# Fitting a nanobody to a pyrophosphokinase

A binder at this site has to cover nonpolar patches of alanine, leucine and proline without stranding the charged side chains and exposed backbone groups around them. The surface, built from helices, strands and loops, belongs to 2-amino-4-hydroxy-6-hydroxymethyldihydropteridine pyrophosphokinase from the PVC group of bacteria.

Target sequence: MNVALSLGSNLGDRLQNLRTARARLAGLAEVRVLLGSRVYETEPVDVLPEYAAARFLNAALLVDCQATLEQLAAECHAIEEELGRTRTVERNAPRIIDLDIIFAGALQVNSQVLSVPHPRWATRRFVLAPLADIAPDAVLPGETRTVAEVLLALPPGPEVTMFAIDWS

Starting nanobody: EVQLQESGGGLVQAGGSLRLSCAASGSISSIDWVGWYRQAPGKQREVVAVIFGGGKLYYVDSVKGRFTISRDNAKNTVYLQMNSLKPEDTAVYYCNVISASNLNEQEWGKGTLVTVSS

This is the structural model for those sequences.
């Protein structure tokens, strides 16, 4: 199945963190990277005040995944832990790397550990801009518009700037 | 800052073709996305075609296979080739760009009228 992942990093060597996470995903036996977005620098959203100046790098991957969605989510969490993100109950803690599943074909999952499509995908330019690089024609469950249409209709918001073309 | 001027609109019979051009003043290397929108009388402006910064193309379903968006960076120009025109394609066509330095900022052209008669 085709799965879109959103990646973010706002600590350390942010670009290298994205590259390392991408390489780890590509190393999974049941995962094949199909497309990578460009890398964007973005203002933090919903972060603690002491971290409000820490800008993210954000990117997206489209992958072909032969594993279950639950298995992929578990691998994403393992990569986050390996790269130094502690899974805490604190929302908006600083992140060396964050991996989110945005969509997986037409699947809708809403469990205690996984929500797909990601519940806030349609309101965040830092998700939509990279997603439009890789899947502009996608129509996610719960939406009648394409990714491109949702993105182009967004009101002005937190700054998003193109940072790099290649991060593979 | 980029300024945009559309041209190439006019009156055409159904089944005919037009090529719209959008001349951009300023550095096209600062332009990330380019697109065409249209607004028919009494309707909201809708997207027609976009070239995203990664090079992927988007077309609204009603124009797929008939319209082609392209850009020529050497001429600082964006094009919309419109073939097999239908009366429902009648609208003011606007060119739009989004800056690489701030994806929240859009620049719009002034529009060019396309009228497709039956």
């Amino acid at each position: 199945m085709n799965v879109a992942l959103s990646l973010g990093s706002n600590l350390g060597d942010r670009l290298q963190n994205l590259r390392t996470a991408r390489a780890r995903l590509a190393g999974l036996a049941e995962v094949r990277v199909l497309l990578g977005s460009r890398v964007y620098e973005t203002e933090p959203v919903d972060v603690l005040p002491e971290y409000a100046a820490a800008r993210f790098l954000n990117a997206a991957l489209l992958v072909d995944c032969q594993a279950t969605l639950e298995q992929l989510a578990a691998e994403c969490h393992a990569i986050e832990e390996e790269l130094g993100r502690t899974r805490t109950v604190e929302r908006n803690a600083p992140r060396i790397i964050d991996l989110d599943i945005i969509f997986a074909g037409a699947l809708q999952v809403n469990s205690q550990v996984l929500s797909v499509p990601h519940p806030r995908w349609a309101t965040r330019r830092f998700v939509l801009a990279p997603l439009a690089d890789i899947a502009p024609d996608a129509v996610l469950p719960g939406e009648t518009r394409t990714v491109a249409e949702v993105l182009l209709a967004l009101p002005p918001g937190p700054e998003v700037t193109m940072f790099a073309i290649d991060w593979s | 800052e980029v300024q945009l001027q559309e041209s190439g609109g006019g009156l055409v019979q159904a089944g005919g073709s037009l090529r719209l051009s959008c001349a951009a003043s300023g550095s096209i290397s600062s332009i990330d996305w380019v697109g065409w929108y249209r607004q028919a009388p009494g309707k909201q402006r809708e997207v027609v075609a976009v070239i995203f910064g990664g090079g992927k193309l988007y077309y609204v379903d009603s124009v797929k296979g008939r319209f082609t968006i392209s850009r020529d960076n050497a001429k600082n120009t964006v094009y919309l080739q419109m073939n097999s025109l239908k009366p429902e394609d009648t609208a003011v066509y606007y060119c739009n760009v989004i800056s690489a330095s701030n994806l929240n900022e859009q620049e719009w052209g002034k529009g060019t009228l396309v009228t497709v008669s039956s």

Every structure here, and every gain, loss or lack of change, is estimated by computation rather than measured. Residues are numbered sequentially along each chain, without an antibody numbering scheme. Each design makes one swap in the running best, initially the starting nanobody, and is compared with it.

## 1. G54W

Binder Gly54, in CDR2, only grazes target Arg38 and Asp133. What does tryptophan do here?

The swap is predicted to be harmful. The model cannot place this variant reliably, so its contacts are unknown, but the broad, rigid indole may not fit the available space.

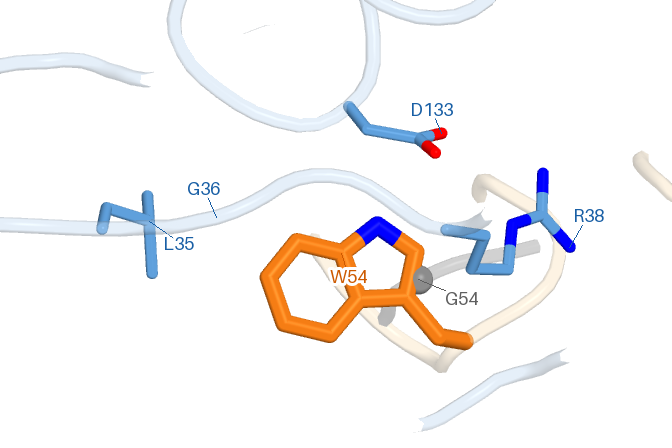
G54W near target Leu35, Gly36, Arg38 and Asp133, with the old residue gray, the new side chain orange and target residues blue. Throughout, dashed lines are the polar contacts of just the one model drawn; a bond that most other predictions lack is treated as absent in the text.

## 2. N104Y

In the binder's CDR3, Asn104 hydrogen-bonds to target Arg125 and to the backbone of Gly157 and Pro158. How does tyrosine compare?

This design is predicted to bind more weakly, and it yields no dependable structure. Tyrosine's hydroxyl probably sits too far out to reproduce the bonds of a short amide.

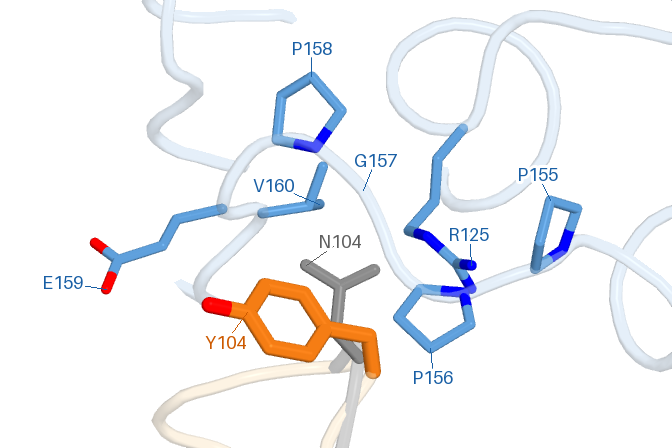
N104Y beside target Arg125 and the stretch from Pro155 to Val160.

## 3. N104G

What if the same binder asparagine, bonded to target Arg125 and the nearby loop, becomes glycine?

The change is computed to be unfavorable. The binding geometry is uncertain, but glycine has no side chain to form hydrogen bonds, which suggests that the amide itself contributes.

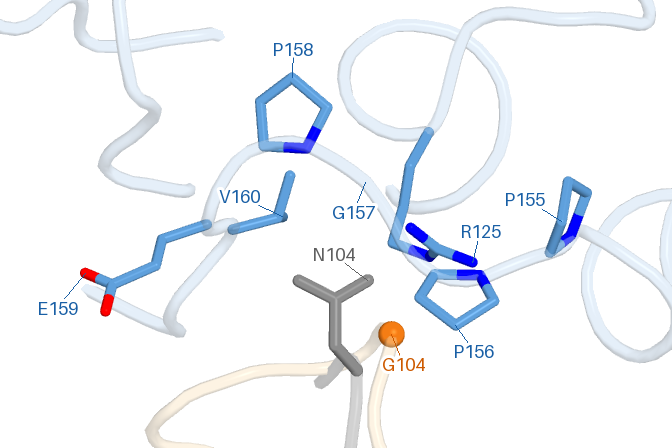
N104G with target Arg125, Gly157, Pro158 and their neighbors.

## 4. S101H

Binder Ser101, also in CDR3, lies just within reach of target Glu159 and Thr161. What follows when it becomes histidine?

The swap is predicted to be helpful, and S101H enters the running best. His101 makes a backbone hydrogen bond to target Thr161, while binder Asn104 now rests against target Pro156 and Gly157. The benefit may come from a better seating of the whole loop.

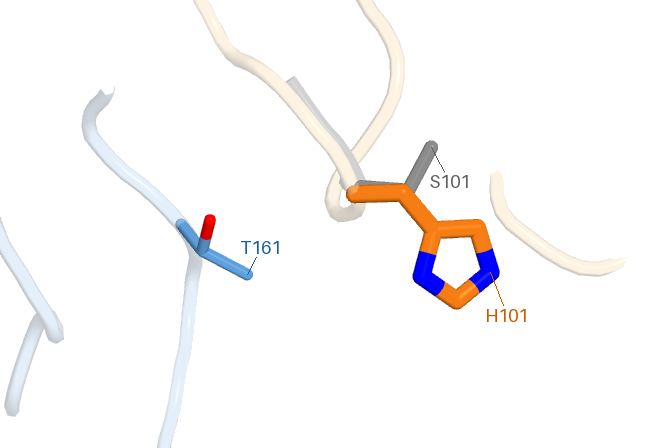
S101H next to target Thr161.

## 5. Y58L

The binder's Tyr58, in CDR2, lies against target Thr146, Ala148 and Glu149 and hydrogen-bonds to that glutamate. How does leucine fare?

Predicted binding is much weaker, with no trustworthy model of the complex. Leucine is hydrophobic but lacks both the flat ring and the hydroxyl, and either loss could matter.

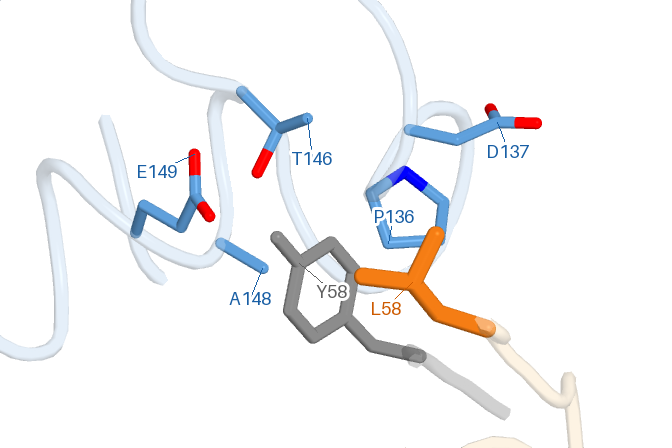
Y58L among target Pro136, Asp137, Thr146, Ala148 and Glu149.

## 6. F52M

Binder Phe52, in CDR2, covers a nonpolar patch of target Ala132, Pro136, Ala148 and Leu152. What is the effect of methionine?

It is computed to be strongly unfavorable. No reliable arrangement emerges, but a thin, flexible chain plausibly covers this patch less well than a rigid ring.

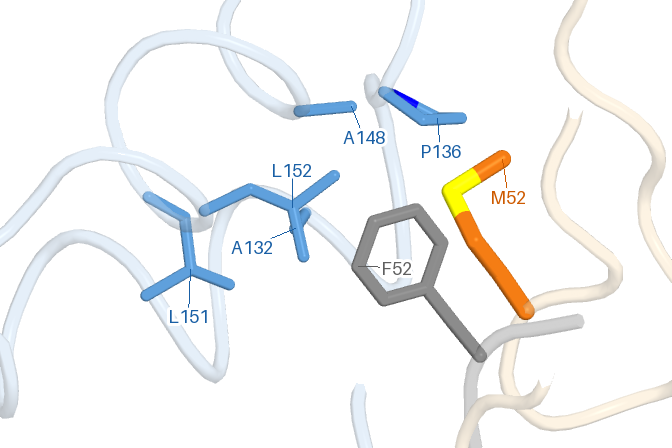
F52M facing target Ala132, Pro136, Ala148, Leu151 and Leu152.

## 7. L103I

Leu103 in the binder's CDR3 contacts target Tyr40 and Val160, and its backbone hydrogen-bonds to that of Val160. What happens with its isomer, isoleucine?

The design is predicted to bind more weakly, and its position on the target is unresolved. Isoleucine branches closer to the backbone, which may give it a less suitable shape here.

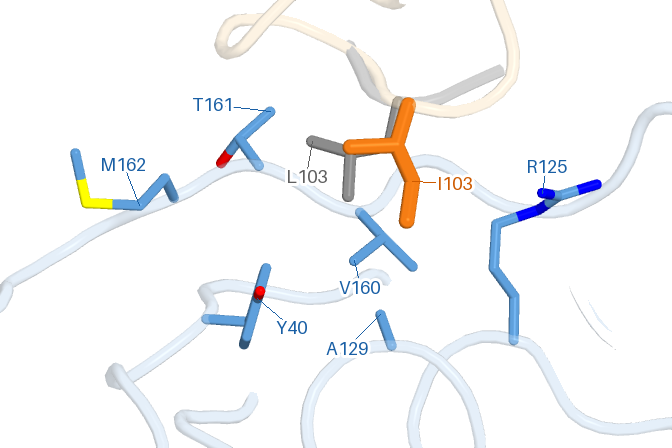
L103I with target Tyr40, Arg125, Ala129 and Val160 to Met162.

## 8. G54L

Binder Gly54 still makes only glancing contact with target Arg38 and Asp133. What does leucine do here?

Tighter binding is predicted, so G54L joins S101H in the running best. Leu54 settles against target Ser37, Arg38 and Asp133, although binder Asn104 loses its packing against target Arg125. Smaller and more flexible than tryptophan, leucine seems able to fill the gap without crowding it.

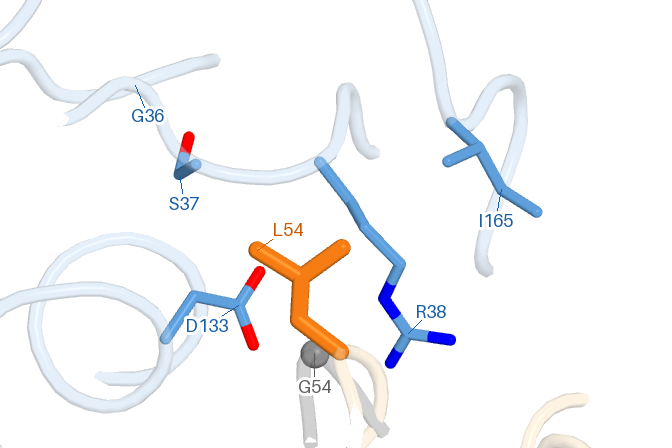
G54L near target Gly36, Ser37, Arg38, Asp133 and Ile165.

## 9. N102F

Binder Asn102, in CDR3, leans on target Glu159 and hydrogen-bonds to it. How does the design respond to phenylalanine?

The swap is predicted to be very harmful. The new contacts cannot be read with confidence, but a nonpolar ring would likely deprive the charged carboxylate of a partner.

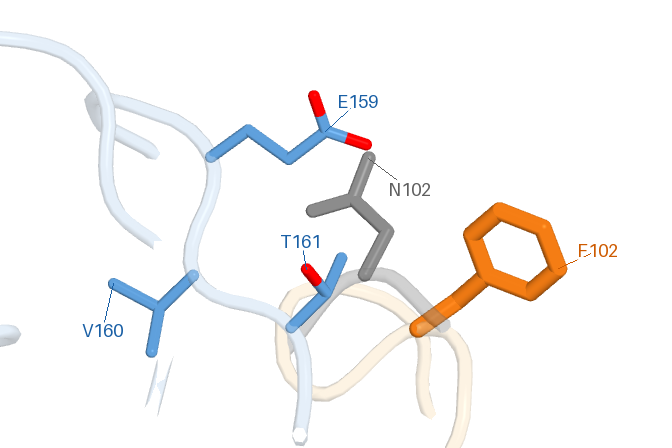
N102F beside target Glu159, Val160 and Thr161.

## 10. L103I

With G54L in place, binder Leu103 touches target Tyr40, Arg125 and Val160 and pairs with the Val160 backbone. What does isoleucine do in this background?

It is again computed to be unfavorable. Ile103 keeps the backbone bond and its contacts with Arg125 and Val160, but loses Tyr40. Leucine's more distant branch may be what reaches that ring.

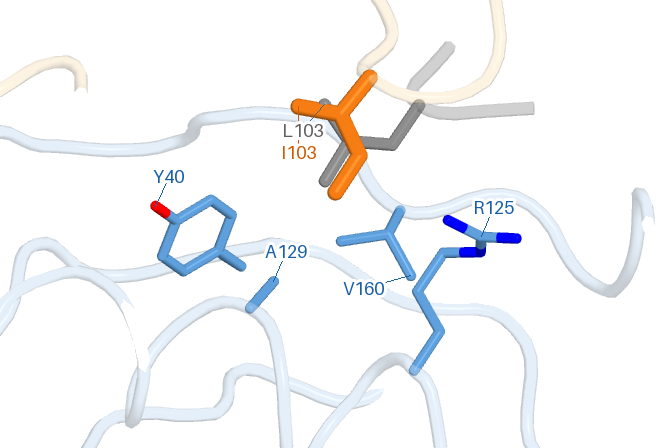
L103I among target Tyr40, Arg125, Ala129 and Val160.

## 11. Y58I

Binder Tyr58 now spans target Pro136, Thr146, Ala148 and Glu149, with hydrogen bonds to Thr146 and Glu149. What comes of swapping in isoleucine?

This design is predicted to bind far more weakly and cannot be positioned reliably. Together with the leucine result, it suggests that aliphatic bulk cannot replace a ring with a polar tip.

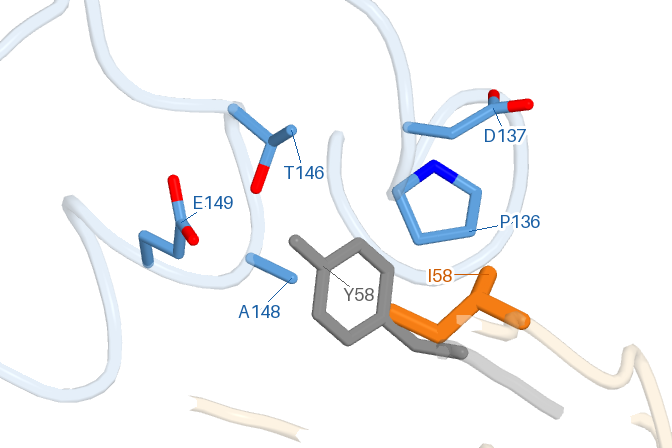
Y58I with target Pro136, Asp137, Thr146, Ala148 and Glu149.

## 12. N104R

Binder Asn104 rests on target Pro156 and hydrogen-bonds to Arg125 and the Gly157 backbone. How does arginine compare?

The computed effect is strongly unfavorable. Arg104 keeps the bond to Gly157 and lies along Gly157 and Glu159, but the links to Arg125 and Pro156 disappear. Those losses, and perhaps repulsion between the arginines, likely explain the cost.

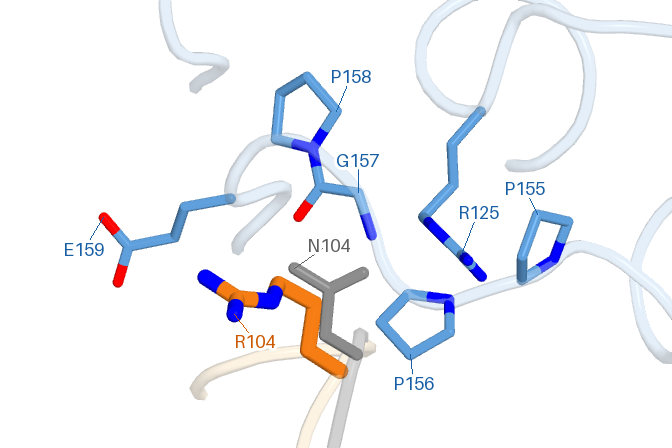
N104R near target Arg125 and the loop from Pro155 to Glu159.

## 13. I31N

In the binder's CDR1, Ile31 sits against target Met162. What happens when it becomes asparagine?

The design is predicted to bind much more tightly, and I31N is carried forward with S101H and G54L. Asn31 retains the Met162 contact and adds a backbone hydrogen bond to target Arg38. Binder Gly53 gains a backbone bond to target Asp133 and binder Phe52 gains packing against target Leu152, while binder Leu54 loses touch with Asp133. The swap may let CDR1 and CDR2 settle together into a better fit.

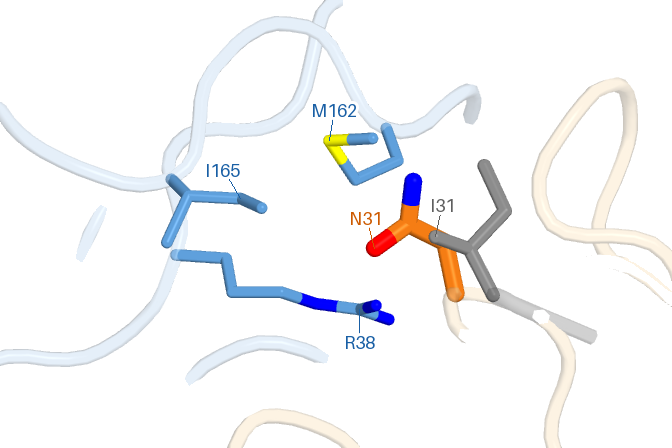
I31N beside target Arg38, Met162 and Ile165.

## 14. F52W

Binder Phe52 lies over target Ala132, Pro136, Ala148 and Leu152. What does the larger ring system of tryptophan do?

It is predicted to be very harmful, and no credible complex results. Taken with methionine, this suggests a patch that selects for size and shape as well as hydrophobicity.

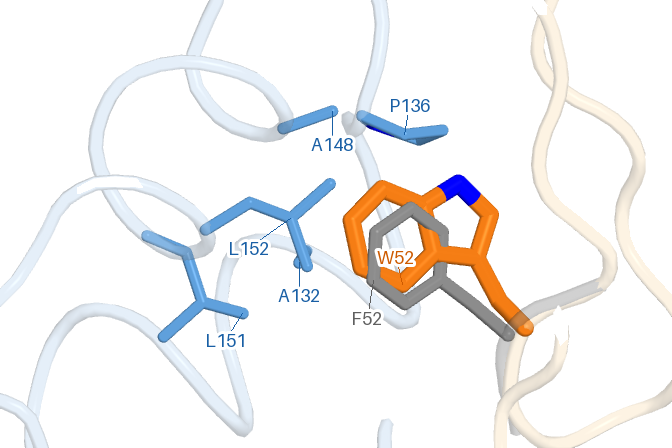
F52W facing target Ala132, Pro136, Ala148, Leu151 and Leu152.

## 15. Y59F

Binder Tyr59, in CDR2, only brushes target Asp137. What follows when phenylalanine takes its place?

The swap is predicted to be harmless but brings no clear gain, so the running best keeps tyrosine. Phe59 meets Asp137 just as lightly, and the hydroxyl apparently contributes little.

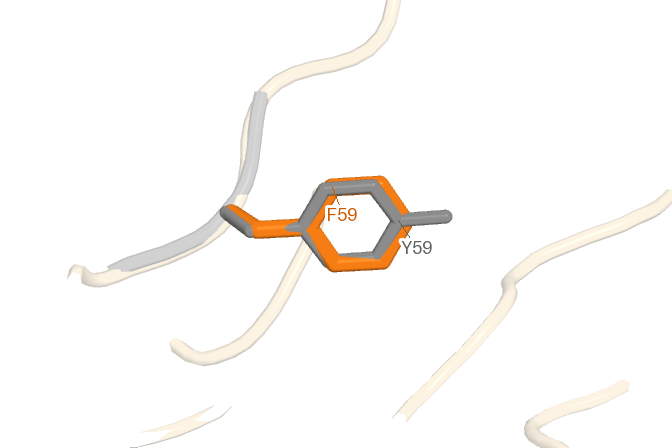
Y59F, with no target residue close enough to be drawn.

## 16. L54V

Binder Leu54 rests against target Ser37 and Arg38. How does the shorter valine fare?

Weaker binding is predicted. Val54 only skims target Arg38 and Ile165. Binder Phe52 gains a backbone bond to Arg38 but leaves target Pro136, and binder Asn31 and Gly53 lose their backbone bonds to Arg38 and Asp133, respectively. Valine's shorter reach and earlier branch seem to disturb the neighboring loops.

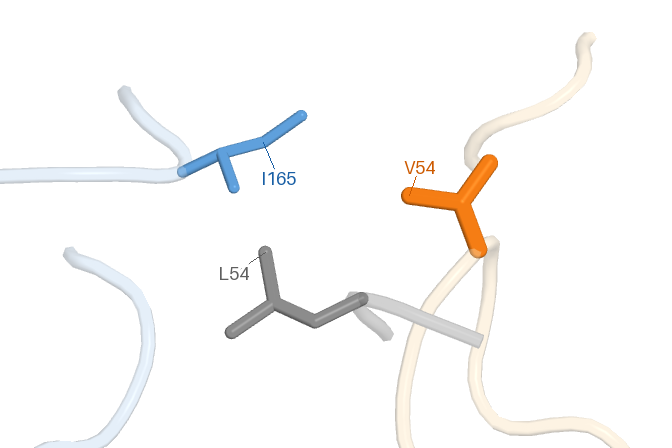
L54V near target Ile165, with the old binder laid onto the new pose.

## 17. V50D

Binder Val50, in CDR2, makes marginal contact with target Leu152. What is the effect of aspartate?

The swap is computed to be strongly unfavorable and leaves the binding geometry undetermined. So slight a contact does not explain so large a loss, though placing a charge in nonpolar surroundings could.

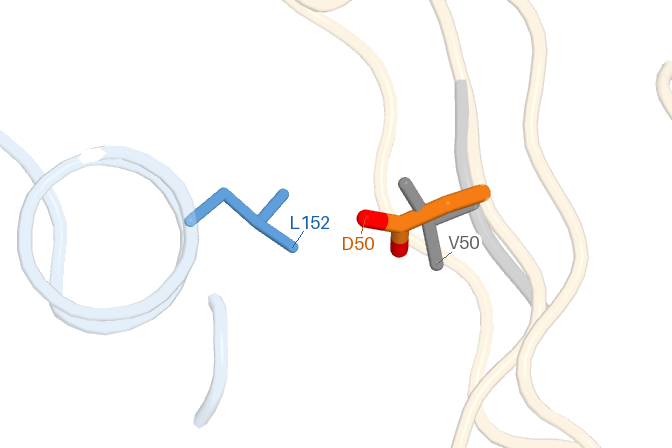
V50D near target Leu152, with the variant laid onto the earlier design's pose.

## The overall best and what the target favors

The best design carries I31N, G54L and S101H. Its interface is modelled with confidence, and it is predicted to bind much more tightly than the starting nanobody.

Final sequence: EVQLQESGGGLVQAGGSLRLSCAASGSISSNDWVGWYRQAPGKQREVVAVIFGLGKLYYVDSVKGRFTISRDNAKNTVYLQMNSLKPEDTAVYYCNVISAHNLNEQEWGKGTLVTVSS

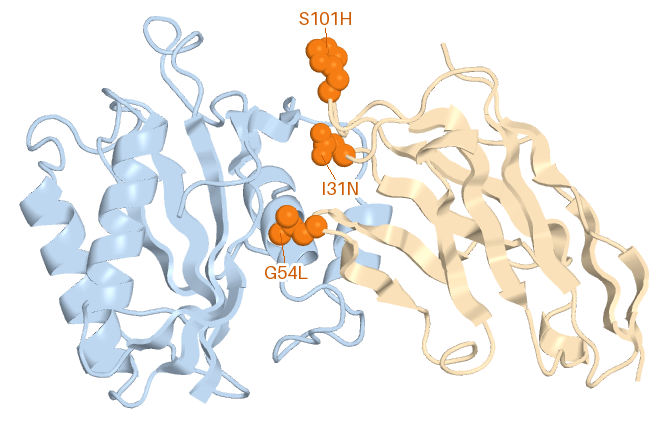
The whole final complex, with the target pale blue, the binder pale orange and the side chains that differ from the start as orange spheres.

Over the target's helices, the predictions favor particular aromatic residues. Binder Phe52 suits the nonpolar patch around target Ala132, Ala148 and Leu152, while binder Tyr58 combines ring packing with hydrogen bonds to target Thr146 and Glu149. Binder Trp33, Val47 and Lys56 add packing, and Lys64 forms a salt bridge with target Asp137, but no swap tests these.

Along the target strand from Val160 to Met162, binder Ala100, His101 and Leu103 make backbone hydrogen bonds. The favored side chains in this loop are histidine over serine at 101, leucine at 103 reaching target Tyr40, and short amides at 102 and 104 for target Glu159 and Arg125. Near target Arg38, the predictions prefer asparagine at binder position 31 and a medium-sized nonpolar leucine at 54. The hydroxyl at binder position 59 appears dispensable.

The predictions argue against methionine or tryptophan at binder position 52, aliphatic residues at 58, a negative charge at 50, and branching next to the backbone at 54 or 103. They also disfavor tryptophan at 54, aromatic rings at 102 or 104, and trading Asn104 for glycine or arginine.